Engineer: The target is a STAS domain-containing protein from Mycobacterium: MTALYRHEEPRSRYVIDCHGAQVHVHARSLATVLRLEGQIDTSNAGAVAQAIRHFARLRAPLVVDVSGLDFLGSAGLRMLLRLHVEQQQAQLHCNVVSGAALRRLTRVVTDHGLPVVDSVPEALRHTHDFIHARRRFLSGLARQREPQRETRRPLEAAEGH

The starting minibinder is: GIKITISIKGSDDDAFEEAQEVLFDLLDKLSEEEFEEVREAYNYAQYDSDDDESAKLTIKVKQ

Folding the sequences together gives this model.
Amino acid sequence: MTALYRHEEPRSRYVIDCHGAQVHVHARSLATVLRLEGQIDTSNAGAVAQAIRHFARLRAPLVVDVSGLDFLGSAGLRMLLRLHVEQQQAQLHCNVVSGAALRRLTRVVTDHGLPVVDSVPEALRHTHDFIHARRRFLSGLARQREPQRETRRPLEAAEGH
Amino acid sequence: GIKITISIKGSDDDAFEEAQEVLFDLLDKLSEEEFEEVREAYNYAQYDSDDDESAKLTIKVKQ
């Protein structure tokens, strides 16, 4: 009801049905946000992973939000762990927004290694900080003689060059 | 084919969000090769451009 059209997630462009779970995909600033709803167990963990990987093809920073998930079985936890390893190996920034279903498992599996945060806003702040720190570092290397960019036009304005 | 060019300024977070939405629409419409070309331009703009630099995304669509 009110949570269905929740204004905290005002634009869900895509909803992928994964047989008892749904993956809601949102473009949020610098990150792809994937909100998981419903139940994830052995029967559908593969489908959920495939849906996430489909949108992860963009290789933007990833936020996997499980805060509203009703149930997460051990197969679902393994799925999240594998996805996280894949993102790390590709040097892609990733955050997992926790919730009751995940915490129930992580109280038993304490050394899980997932990059857990408490909210989507926190995840987005981490993403923003990561991207802008990376840009500042690269910009500093490329423009050591020029501490700032003056009034030069963008590249498309200089077609004659 | 159709060619679409989108400019993204590094400091414009809203532009990155809008470009993501376009790319999500194209995931099932472009070949892997076509999508990778646009993805590379998007990733360059996101990770490697200056805040004031504009990067161009070129989208090629074959019919």
């Amino acid at each position: 009801m009110t949570a269905l059209y929740r204004h905290e997630e005002p634009r869900s462009r895509y909803v992928i049905d994964c047989h008892g779970a749904q993956v809601h995909v949102h473009a949020r600033s610098l990150a792809t946000v994937l909100r998981l709803e419903g139940q994830i167990d052995t029967s559908n963990a593969g489908a959920v992973a495939q849906a996430i990987r489909h949108f992860a093809r963009l290789r933007a920073p990833l936020v996997v939000d499980v805060s509203g998930l009703d149930f997460l079985g051990s197969a679902g936890l393994r799925m999240l762990l594998r996805l996280h390893v894949e993102q790390q190996q590709a040097q892609l920034h990733c955050n997992v927004v926790s919730g009751a279903a995940l915490r129930r498992l992580t109280r038993v599996v304490t050394d899980h290694g997932l990059p857990v945060v408490d909210s989507v806003p926190e995840a987005l702040r981490h993403t923003h900080d990561f991207i802008h720190a990376r840009r500042r570092f690269l910009s500093g290397l490329a423009r050591q003689r020029e501490p700032q960019r003056e009034t030069r036009r963008p590249l498309e304005a200089a077609e004659g060059h | 084919g159709i060619k679409i060019t989108i400019s993204i300024k590094g400091s414009d977070d809203d532009a990155f969000e809008e470009a993501q939405e376009v790319l999500f629409d194209l995931l099932d419409k472009l070949s892997e090769e076509e999508f990778e070309e646009v993805r590379e331009a998007y990733n360059y703009a996101q990770y490697d451009s200056d805040d004031d630099e504009s990067a161009k995304l070129t989208i090629k669509v074959k019919q």

Analyst: Every structure and binding outcome here is computed, not measured.

Engineer: In the binder's loops, G10 makes a backbone hydrogen bond to target R135, and D48 rests against target L138. Estimate whether G10P with D48K improves, impairs or maintains binding.

Analyst: It likely improves it, and this mutant becomes the working design. P10 keeps the bond, and K48's backbone now bonds to R135 too. The pose shifts, bringing binder F24 against target H26, while binder Y47 and D50 lose hydrogen bonds. Proline may stiffen its loop, but neither mutation can be credited alone.

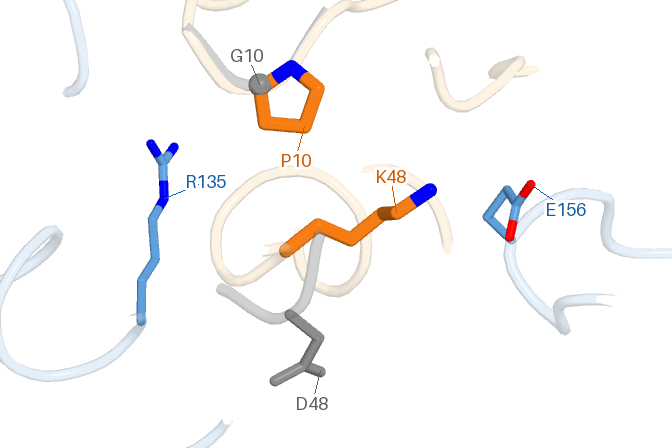
G10P and D48K near target R135 and E156, with old side chains gray, new ones orange and target residues blue. In every panel, a dashed line is a polar contact in that particular model; the discussion ignores those that don't recur across predictions.

Engineer: In the first helix, Q20 hydrogen-bonds to target S29, A31 and T32, E21 to target A27, and D25 to target Y14. Should I expect Q20L, E21V and D25S to change binding?

Analyst: Yes, much for the worse, by prediction. No reliable bound arrangement emerges. Leucine cannot supply the hydrogen bonds of glutamine's amide, which is a plausible cause, though the other mutations may contribute.

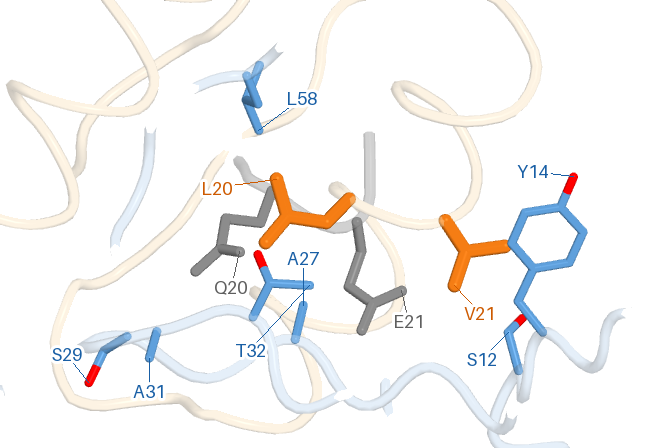
Q20L and E21V beside target Y14, A27, S29, A31, T32 and L58.

Engineer: Along that helix, F16 touches target L30, E17 lies along target A27 to S29, and L27 meets target H54, F55 and R57. What do F16S, E17N and L27R do to predicted affinity?

Analyst: They lower it sharply, leaving the binder's placement uncertain. Serine gives up a hydrophobic contact, and arginine brings positive charge near target R57. Either could be costly, as could shortening E17.

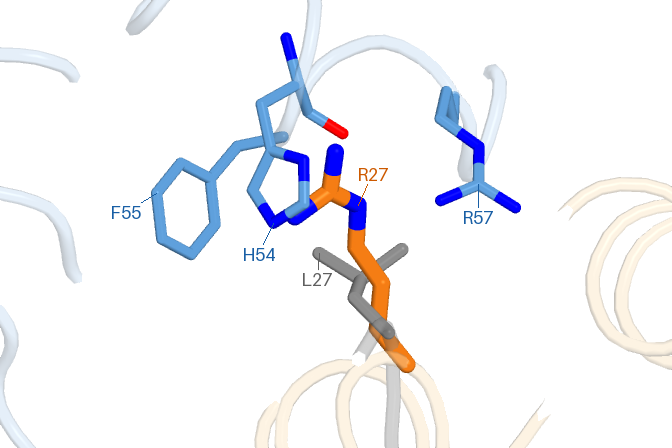
L27R with target H54, F55 and R57.

Engineer: P10 and K48 both bond to target R135 through their backbones. Would P10S with K48D hurt how the binder sticks?

Analyst: Yes, it's predicted to hurt. S10 only grazes R135, and the restored D48 forms a salt bridge with target R134 instead. That charge pair apparently doesn't make up for the lost backbone bonds.

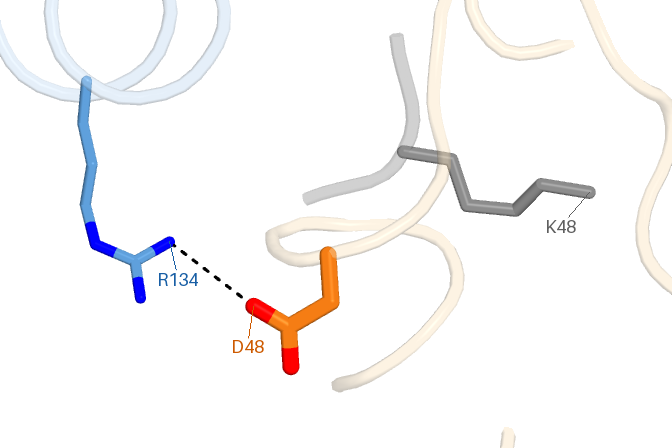
K48D beside target R134.

Engineer: A45, in the second helix, brushes target R135. In the following loop, D50 now forms a salt bridge with that arginine, and E53 has no stable contact. Is the A45S, D50A, E53S mutant better, worse or the same?

Analyst: Worse, in the prediction. None of the new residues holds onto the target. Binder P10 also loses its bond to R135, and binder Q20 its bond to target T32's backbone. Removing D50's negative charge may loosen the arrangement around R135.

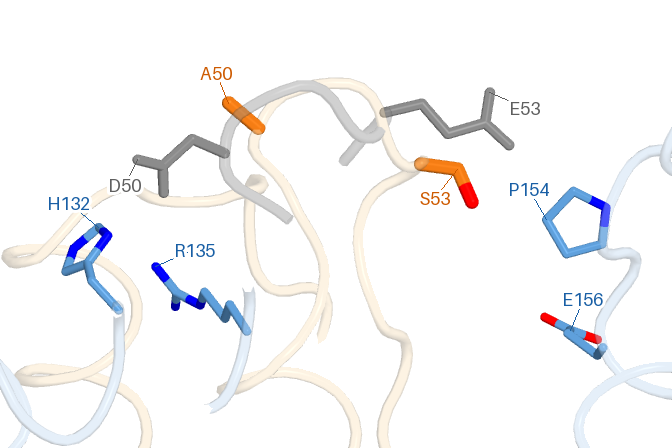
D50A and E53S near target H132, R135, P154 and E156.

Engineer: Besides their hydrogen bonds, Q20 and E21 both lean on target A27. A55, in the binder's second strand, makes no lasting contact. Tell me plainly whether Q20I, E21W and A55H help or harm.

Analyst: They harm predicted binding badly, and the model cannot place the binder with confidence. As with leucine, a hydrocarbon side chain at position 20 cannot replace the amide's bonds, although the bulky tryptophan or the histidine could also be responsible.

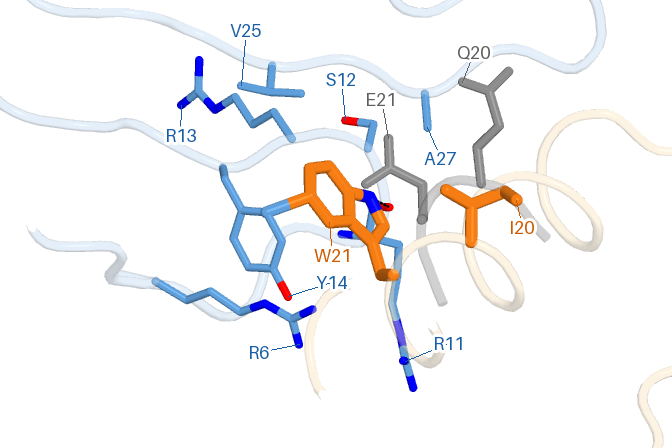
Q20I and E21W near target R11, R13, Y14, V25 and A27.

Engineer: E17 sits against target A27 and R28 and hydrogen-bonds to the backbone of target S29, while E53 stays free of the target. Estimate how E17Y with E53Y affects binding.

Analyst: It likely impairs it severely, with no dependable complex. An aromatic ring may fit poorly where the helix approaches the target's backbone so closely, but E53Y's share is unknown.

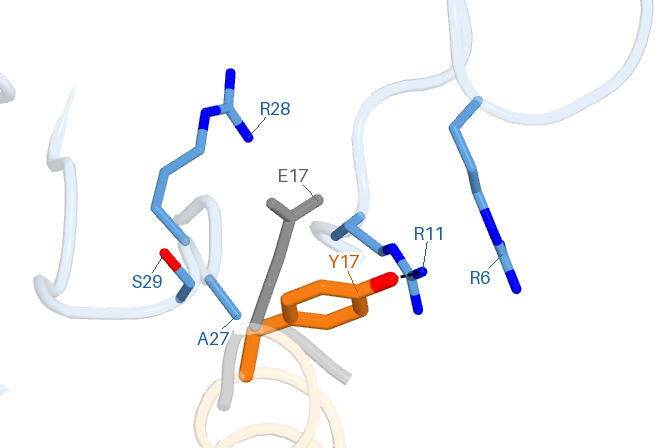
E17Y near target R11, A27, R28 and S29.

Engineer: E34, in the second helix, has no regular partner on the target, and D50 pairs with target R135. Should I expect E34D with D50L to leave binding intact?

Analyst: No, expect a large change for the worse. D34 makes no stable contact, and L50 lies against R135 without being able to balance its charge. The pose shifts, and binder D13 and E17 lose their hydrogen bonds to target S29, despite new contacts for binder Q20. Together with the alanine mutant, this suggests position 50 prefers an acid.

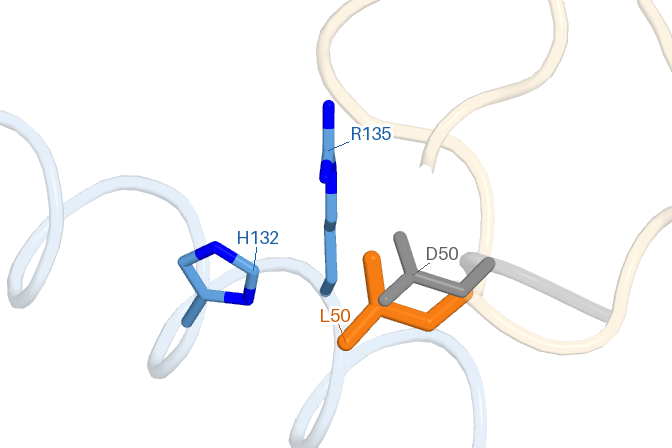
D50L beside target H132 and R135.

Engineer: F24 nestles among target Y14, V25, H26, A27, T32 and F55. In the second helix, F35 touches target R57 and L58, while E37 has no steady partner. What do F24E, F35M and E37S do to affinity?

Analyst: Predicted affinity falls steeply, and no convincing bound pose remains. My main suspect is F24E, which replaces a ring in a largely hydrophobic pocket with a charge that is costly to bury.

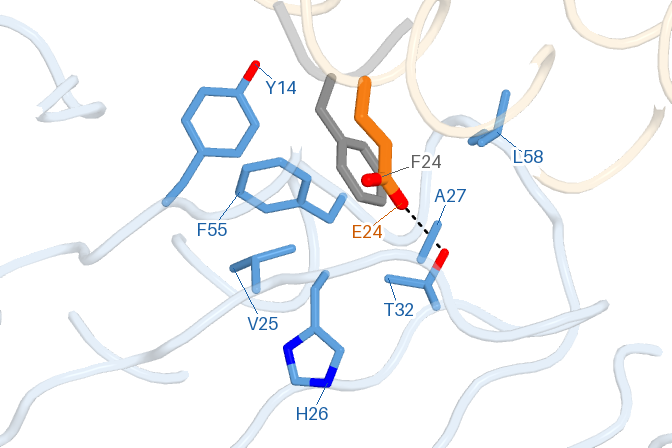
F24E among target Y14, V25, H26, A27, T32, F55 and L58.

Engineer: F16 contacts target L30. In the second helix, R39 lies against target L58 and the like-charged R59, and Y44 doesn't engage the target. Would F16Y, R39Q and Y44K hurt?

Analyst: Yes, they're predicted to hurt a great deal. Q39 keeps both neighbours without the charge repulsion, and K44 remains unengaged. But Y16 leaves L30 and only skims target S29 and R135, while binder D13 and Q20 lose hydrogen bonds to S29. The added hydroxyl may be unwelcome at this hydrophobic contact.

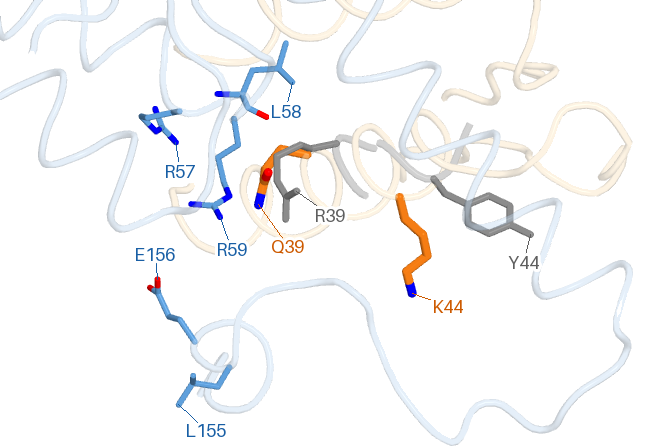
R39Q and Y44K near target R57, L58, R59, L155 and E156.

Engineer: E17 bonds to target S29, L23 in the first helix rests on target L58, and E34 has no stable contact. Is the E17A, L23E, E34H mutant better, worse or the same?

Analyst: Far worse, as computed, and its position on the target is unresolved. Alanine loses the glutamate's reach, and L23E sets a charge against a leucine. Every replacement of E17 so far accompanies a large loss, though always alongside other mutations.

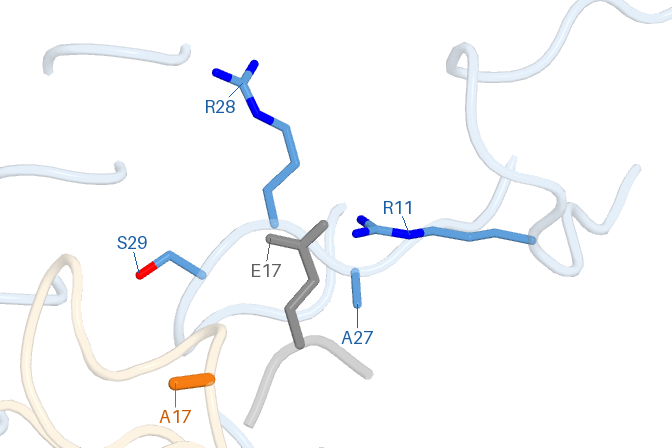
E17A with target R11, A27, R28 and S29.

Engineer: D25 hydrogen-bonds to target Y14, Y44 makes no steady contact, and Y47 in the second helix lies against target I131 and R134. Tell me plainly whether D25T, Y44E and Y47F help or harm.

Analyst: Neither, really: predicted binding is about the same, so the working design stays. T25 has only a faint contact with Y14, and E44 is unengaged. F47 keeps the tyrosine's neighbours and adds target F130, and binder D51 gains a salt bridge with target R143. Gains and losses may cancel, or each may matter little.

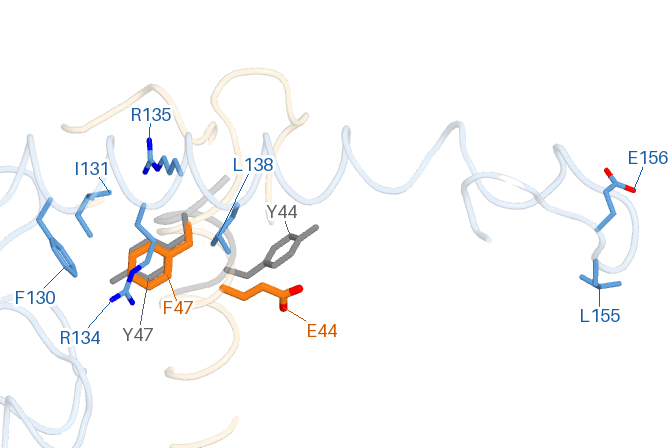
Y47F and Y44E near target F130, I131, R134, R135 and L138.

Engineer: D13, in the first helix, hydrogen-bonds to target S29. Q46, in the second, touches target I131 and bonds through its backbone to target R135. A55 has no target partner. Estimate the effect of D13E, Q46L and A55V.

Analyst: They likely improve binding, and all three enter the working design. E13 keeps the S29 bond and also reaches target L30. L46 keeps the glutamine's contacts and adds L30, so a hydrophobic side chain between L30 and I131 plausibly helps. V55 makes no stable contact, so any effect is probably indirect.

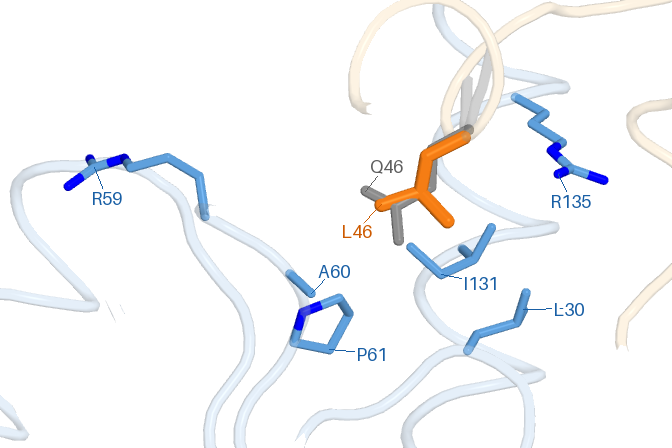
Q46L among target L30, P61, I131 and R135.

Engineer: L23 touches target L58, L27 meets target H54, F55 and R57, and E37 remains unpartnered. Should I expect L23I, L27M and E37K to change binding?

Analyst: Yes, for the better, by prediction, and this becomes the working design. I23 keeps L58, M27 keeps H54 and R57 but leaves F55, and K37 has no steady contact. Binder F24 gains target L58, binder L46 gains target P61, and binder R39 bonds to R57's backbone, while some contacts with target A27 and T32 disappear. Reshaping the side chains while keeping them hydrophobic may let the helices seat better, but the contacts don't single out a cause.

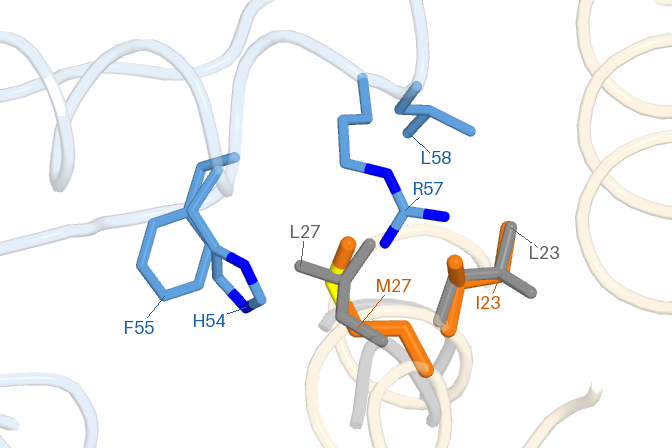
L23I and L27M beside target H54, F55, R57 and L58.

Engineer: E21 now forms a salt bridge with target R11, and I23 sits on target L58. What do E21P and I23R do to affinity?

Analyst: They lower predicted affinity greatly, and no trustworthy complex forms. Proline removes the salt bridge and probably distorts the helix. Arginine, like glutamate earlier, puts a charge at position 23, where L58 seems to favor a hydrophobic partner.

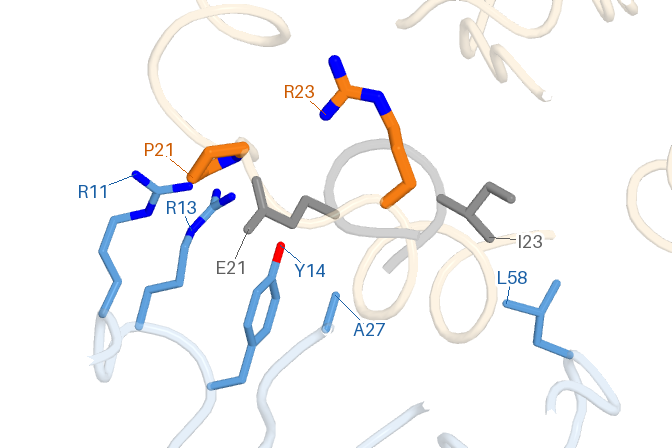
E21P and I23R near target R11, R13, Y14, A27 and L58.

Engineer: P10's backbone bonds to target R135, and Y47 rests against target I131 and R134. Would P10E with Y47F hurt?

Analyst: Yes, a large loss is predicted. E10 keeps the backbone bond and adds a salt bridge with R135, and F47 adds target F130 and L138, yet binder K48 loses its bond to R135. The contacts don't explain so large a drop. Y47F was tolerated in an earlier combination, which casts suspicion on P10E, perhaps through lost loop rigidity.

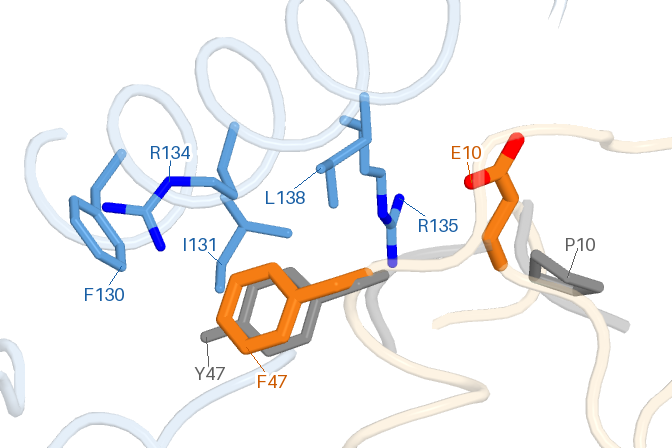
P10E and Y47F near target F130, I131, R134, R135 and L138.

Engineer: Which design comes out best overall?

Analyst: The one carrying G10P, D13E, L23I, L27M, E37K, Q46L, D48K and A55V. It is predicted to bind far better than the start, with a confidently modelled interface.

Its sequence is: GIKITISIKPSDEDAFEEAQEVIFDLMDKLSEEEFEKVREAYNYALYKSDDDESVKLTIKVKQ

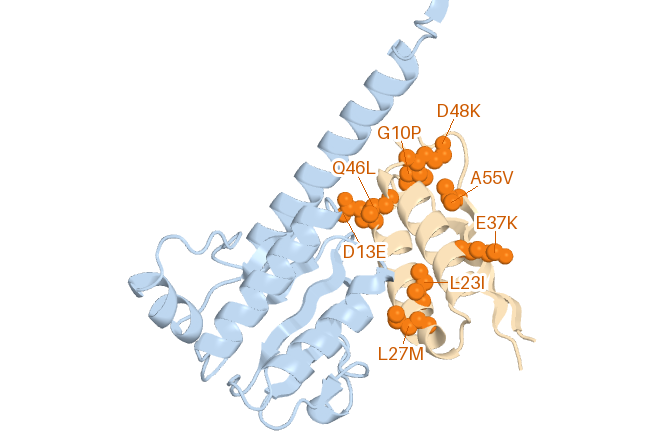
The final complex, with the target pale blue, the binder pale orange and side chains that differ from the start as orange spheres.

Engineer: What does this target want from a binder?

Analyst: The predictions favor a hydrophobic core with well-placed hydrogen bonds beside it, though combined mutations make each position's role an inference. Binder F24 fills the pocket by target Y14, V25 and F55. Nonpolar residues at binder positions 23 and 27 cover target H54, R57 and L58, while binder F16 and L46 meet target L30. Binder position 47 takes an aromatic ring against target I131.

On the polar side, they favor binder E13, E17 and Q20 bonding along target S29 to T32, and binder P10 and K48 holding target R135 through their backbones, with an acid kept at binder position 50.

They disfavor charges at binder positions 23, 24 and 27, hydroxyl-bearing replacements for F16, hydrocarbon replacements for Q20 and proline within the first helix. A new salt bridge to target R134 or R135 is no guarantee of better predicted binding when backbone bonds to R135 are lost.